Side-chain substitutions in a minibinder against threonylcarbamoyl-AMP synthase

The site studied on threonylcarbamoyl-AMP synthase, from a Gammaproteobacteria bacterium, posed a problem of mixed chemistry. A short helix and its neighboring loops presented aromatic and aliphatic side chains close to acidic and basic ones, so a binder had to cover nonpolar surface while accommodating the charges beside it. All structures and binding outcomes described here came from modeling, and none was measured.

Target sequence: MEREEKIELAANVVRDDGIIGYPTEGVWGLGCNPFSEKAVERLLRLKKRTKDKGLLLVASEIDQFFPFLEGLEENNLAQLDKIWPGPVSFLVPDNGVAPEWIVGANETLGLRVSAHPEVKSLCDQVGPLVSTSANITGFPPVKSAEDFLVYFEDEIDYVLEGSLGGLEKPTEIRHIITGEVFR

Starting sequence of the 91-residue minibinder: MKEEFKRKLRPMSKEELKRAGDLLLEKIKAGDNEAAFEVLVDSFRASENENVKELFRQLGREYKEGILSFPEIYERLVRVRAENNGNLYSI

The starting design faced the site with its third and fourth helices. Helix 3 lay across the target's Phe139, Pro140 and Lys143 and the helical stretch from Glu146 to Tyr151, while helix 4 reached Phe139, the same stretch and Glu153. Each substitution was made in the current lead, initially the starting design, and was compared with it.

Trial 1. E34M, in binder helix 3, was predicted to strengthen binding. The original glutamate had rested against the target's Pro140 without forming a salt bridge, whereas methionine lay against Gly138 and Phe139 of the same loop. A flexible, nonpolar side chain probably suited this uncharged surface better than a carboxylate, which is costly to remove from water. The variant became the current lead.

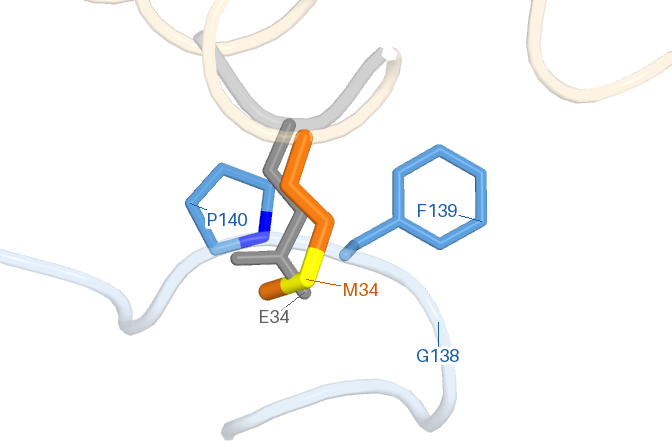
E34M beside target Gly138, Phe139 and Pro140, with the old side chain in gray, the new one in orange and target residues in blue. Dashes in these pictures mark polar contacts in a single prediction; only those that persist from model to model count as bonds in the text.

Trial 2. F44Y, also in helix 3, produced a large predicted loss. The binder's Phe44 had nestled against Glu146, Leu149 and Val150 on the target helix. With tyrosine, the complex could not be modeled reliably, so no new contacts could be assigned. The added hydroxyl may have been hard to accommodate on this largely nonpolar patch, and phenylalanine was retained.

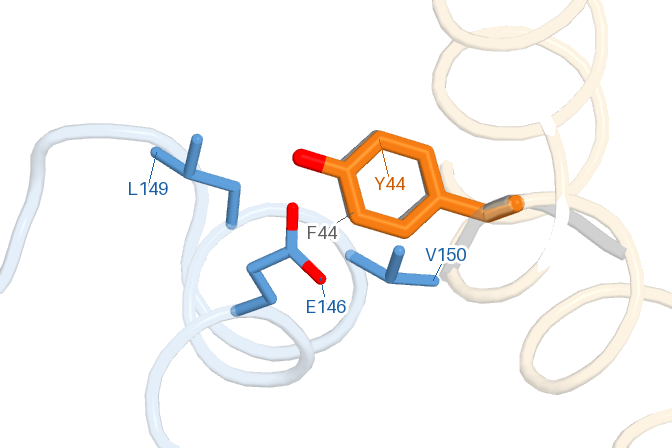
F44Y with target Glu146, Leu149 and Val150.

Trial 3. M34V was expected to reduce affinity. Valine touched the target's Pro140 in place of Gly138 and Phe139. Elsewhere, binder Phe37 lost contact with Pro140 and binder Glu38 lost its salt bridge to Lys143, although binder Arg45 and Lys64 gained packing against Asp147 and Ile136, respectively. Nonpolar character alone thus seemed insufficient at position 34, where the short, branched valine probably lacked methionine's reach. Met34 stayed in the current lead.

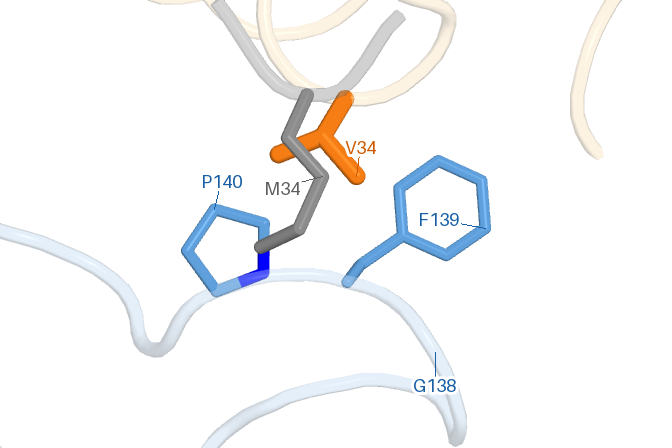
M34V with target Gly138, Phe139 and Pro140.

Trial 4. With R57Y, in helix 4, predicted binding was greatly reduced. The binder's Arg57 had served two purposes, lying along the target's Leu149 and pairing its positive charge with Glu153. The tyrosine variant yielded no dependable placement on the target. A rigid, neutral ring could not supply the salt bridge, which plausibly contributed to the loss, and the substitution was dropped.

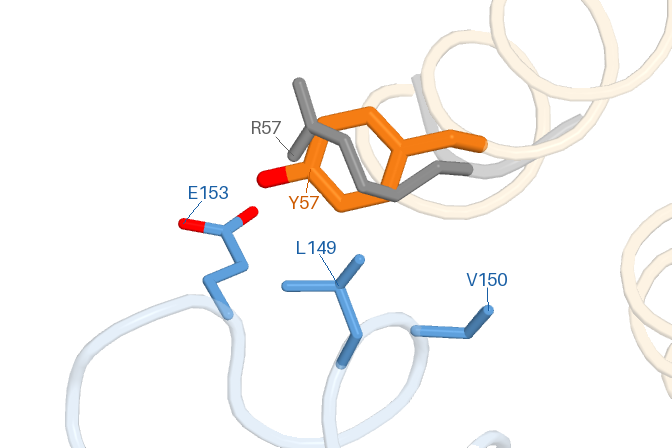
R57Y with target Leu149, Val150 and Glu153.

Trial 5. F44R was computed to be strongly unfavorable. Arginine could in principle have paired with the target's Glu146, one of the residues that Phe44 touched, but the model did not settle on a trustworthy complex. Replacing the ring with a flexible, charged chain presumably left the target's Leu149 and Val150 without a suitable partner. The current lead was unchanged.

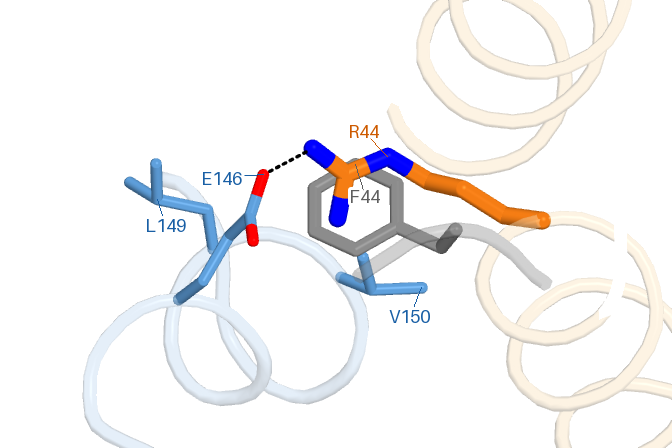
F44R with target Glu146, Leu149 and Val150.

Trial 6. R45Q, in helix 3, was predicted to weaken binding sharply. In the current lead, Arg45 ran alongside the target's Lys143 and formed a salt bridge with Asp147. Glutamine can donate hydrogen bonds but is shorter and uncharged, and its position on the target remained uncertain. The result suggested that the pairing with Asp147 mattered, so arginine was kept.

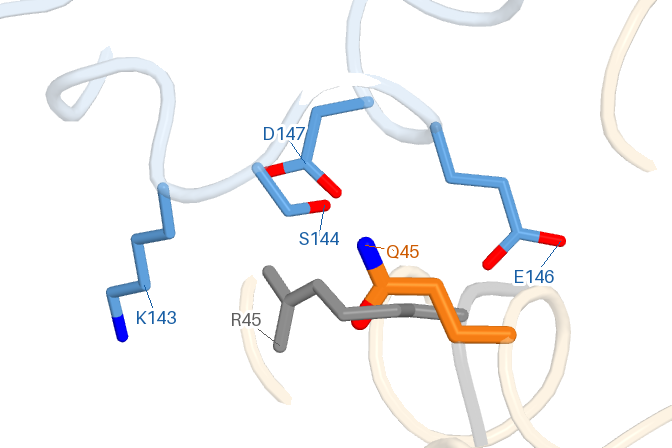
R45Q laid onto the earlier design's pose, with target Lys143, Ser144, Glu146 and Asp147.

Trial 7. For F44L, the outcome was a large predicted loss. Leucine preserved the nonpolar character of the side chain that had covered the target's Glu146, Leu149 and Val150, yet no credible bound arrangement emerged. Together with the tyrosine and arginine results, this implied that the patch favored the size and flat shape of phenylalanine as well as its low polarity. The variant was not carried forward.

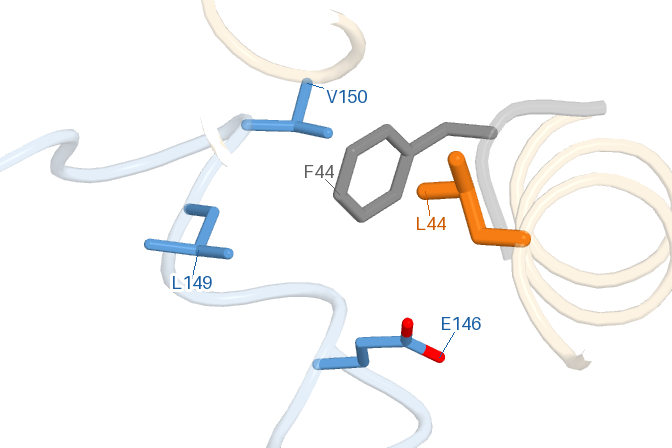
F44L laid onto the earlier design's pose, with target Glu146, Leu149 and Val150.

Trial 8. R61K, in helix 4, left predicted binding essentially unchanged. Like arginine, lysine lay against the target's Glu153 and formed a salt bridge with it. Either long, positively charged side chain apparently met the needs of this acidic residue. As the substitution offered no clear advantage, Arg61 remained in the current lead.

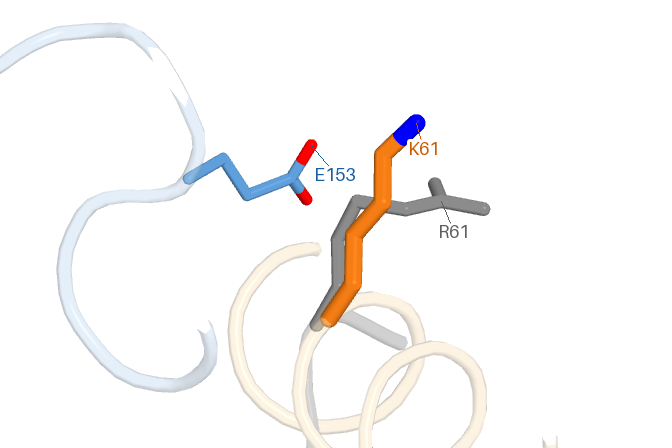
R61K with target Glu153.

Trial 9. E38M, in helix 3, was expected to reduce affinity substantially. The binder's Glu38 had leaned on the target's Pro140 while forming a salt bridge with Lys143, and the methionine variant could not be placed with confidence. The same exchange had helped at position 34, but that glutamate had lacked a charged partner. Here it removed a charge that complemented the target, the likely reason for the difference, and it was not adopted.

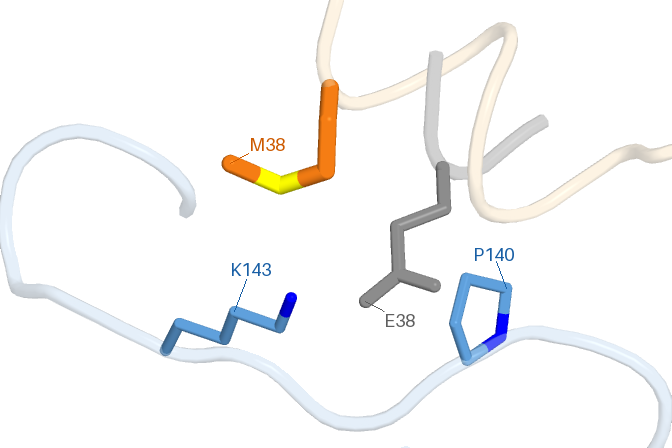
E38M laid onto the earlier design's pose, with target Pro140 and Lys143.

Trial 10. E38D gave a predicted gain. Aspartate kept both the packing on the target's Pro140 and the salt bridge with Lys143, while binder Lys64 lost a hydrogen bond to the backbone of target Tyr151. These contacts did not explain the improvement, although a shorter side chain may have held the same charge pair with less loss of flexibility. The variant, carrying Met34 and Asp38, became the current lead.

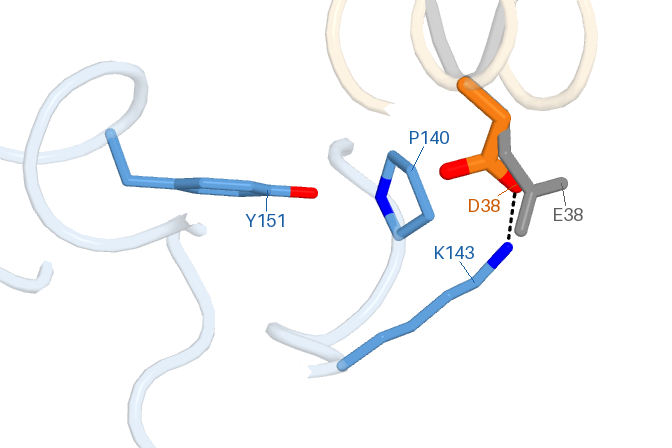
E38D with target Pro140, Lys143 and Tyr151.

Trial 11. F44Y, now made in the design containing Asp38, was predicted to weaken binding. The loss was smaller than in trial 2, and the complex could be modeled. Tyrosine kept phenylalanine's contacts with the target's Glu146 and Val150 but no longer met Leu149, suggesting that the hydroxyl shifted the ring away from part of its nonpolar seat. Phe44 was again retained.

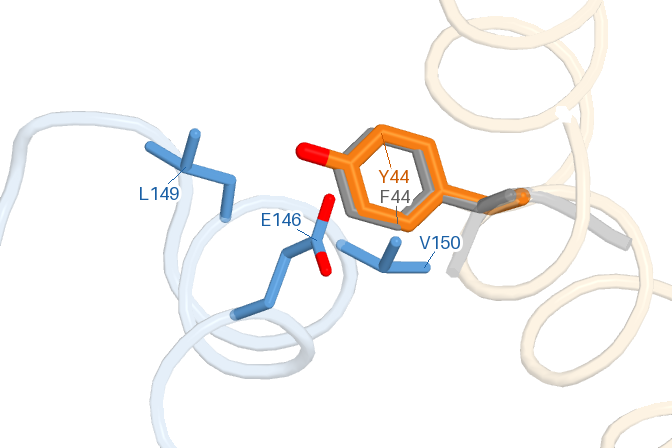
F44Y with target Glu146, Leu149 and Val150.

Trial 12. Predicted binding was severely reduced by D42Y, in helix 3. The binder's Asp42, about one helical turn from Asp38, had shared the target's Lys143 as a salt-bridge partner. No reliable complex was obtained with tyrosine. Loss of the negative charge, the bulk of the ring or both could have been responsible, and the current lead kept its aspartate.

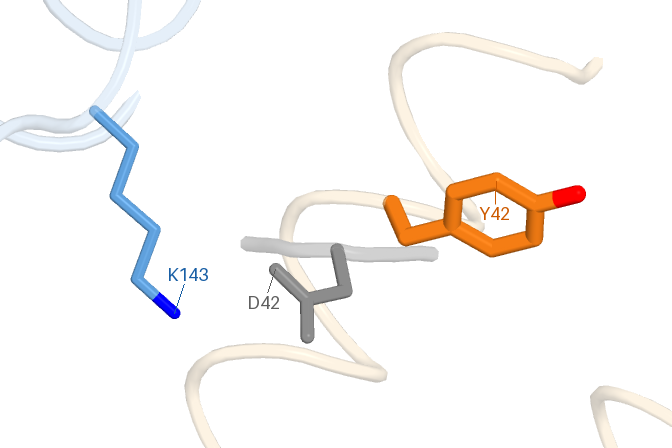
D42Y laid onto the earlier design's pose, with target Lys143.

Trial 13. K64I, in helix 4, was expected to enhance affinity. Lysine had packed against the target's Ile136, Phe139 and Tyr151 and donated a hydrogen bond to the backbone of Val150. Isoleucine preserved the packing but gave up that bond, and the Val150 backbone instead accepted one from binder Arg61. Binder Arg57 also gained contact with Val150, and binder Arg45 gained a hydrogen bond to target Ser144. An uncharged side chain probably suited this hydrophobic cluster better, though the adjustments elsewhere may have contributed. Ile64 joined Met34 and Asp38 in the current lead.

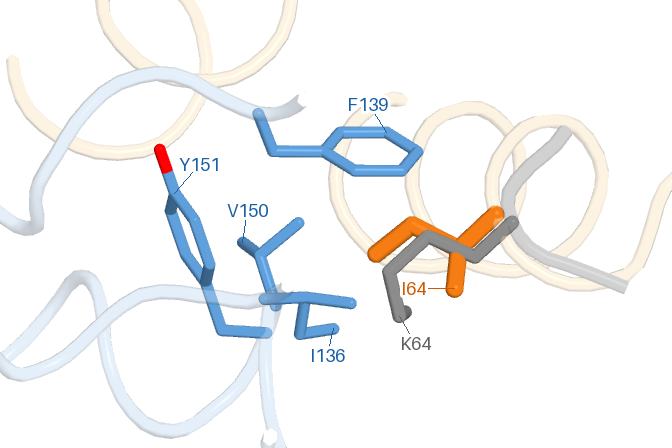
K64I with target Ile136, Phe139, Val150 and Tyr151.

Trial 14. R45Q, repeated in the design containing Ile64, was computed to be highly unfavorable. Arg45 now combined its salt bridge to the target's Asp147 with a hydrogen bond to Ser144, while lying against the like-charged Lys143. Glutamine would have removed any repulsion from that lysine, but the binding arrangement was again left unresolved. The favorable interactions of arginine appeared to outweigh the nearby positive charge, and it was kept.

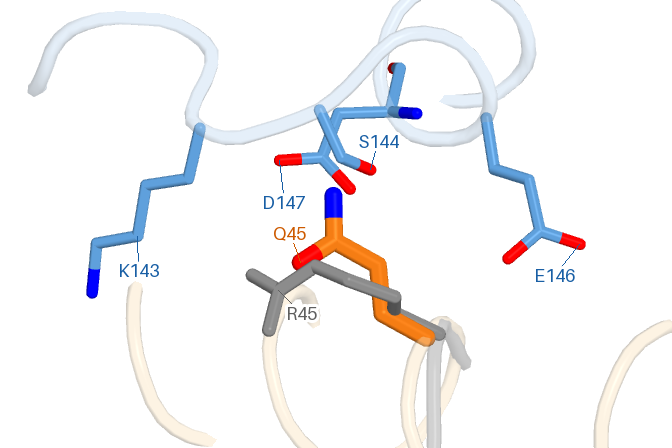
R45Q laid onto the earlier design's pose, with target Lys143, Ser144, Glu146 and Asp147.

Trial 15. R45I was predicted to weaken binding greatly, and gave no convincing model of the complex. Isoleucine might have packed against the hydrocarbon portion of the target's Lys143, but it could not reproduce arginine's bonds to Ser144 and Asp147. With both a neutral polar and a nonpolar replacement disfavored, position 45 seemed to need a long, positively charged side chain. The current lead stood.

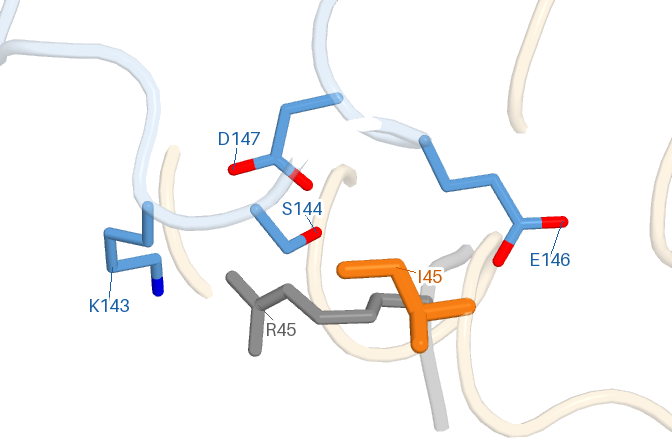
R45I laid onto the earlier design's pose, with target Lys143, Ser144, Glu146 and Asp147.

The best design overall came from trial 13 and combined E34M, E38D and K64I. Its interface was modeled with confidence, and its predicted binding was greatly improved over that of the starting design.

Final sequence: MKEEFKRKLRPMSKEELKRAGDLLLEKIKAGDNMAAFDVLVDSFRASENENVKELFRQLGREYIEGILSFPEIYERLVRVRAENNGNLYSI

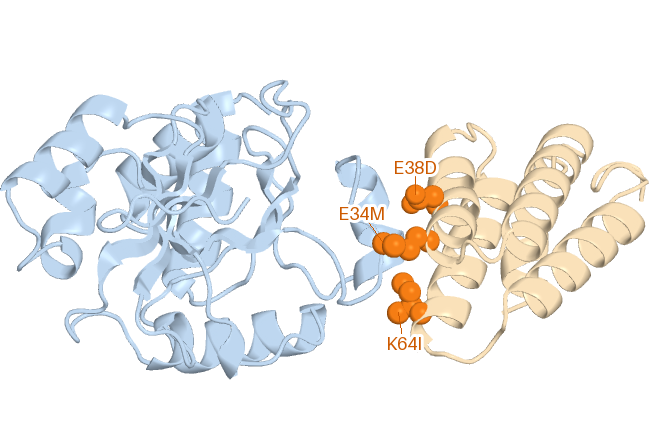
The final complex, with the target in pale blue, the binder in pale orange and the side chains that differ from the start as orange spheres.

Taken together, the predictions favored nonpolar side chains against the target's Ile136, Phe139, Pro140 and Tyr151: a long, flexible methionine at binder position 34 and isoleucine at 64. Binder Phe37, Val41 and Tyr63 also covered this surface but were not varied. Against target Leu149 and Val150, position 44 favored phenylalanine over every replacement tried.

The charged residues of the target called for complementary partners. The predictions favored acids at binder positions 38 and 42 facing Lys143, with aspartate preferred to glutamate at 38. They also favored arginine at 45 for Asp147 and Ser144, and arginine at 57 for Glu153. At 61, lysine matched arginine, although it was tested only before Arg61 acquired its hydrogen bonds to the target backbone. The changes to avoid, on this computed evidence, were neutralizing a salt-bridging residue at 38, 42, 45 or 57, altering the ring at 44, and placing a short, branched side chain at 34.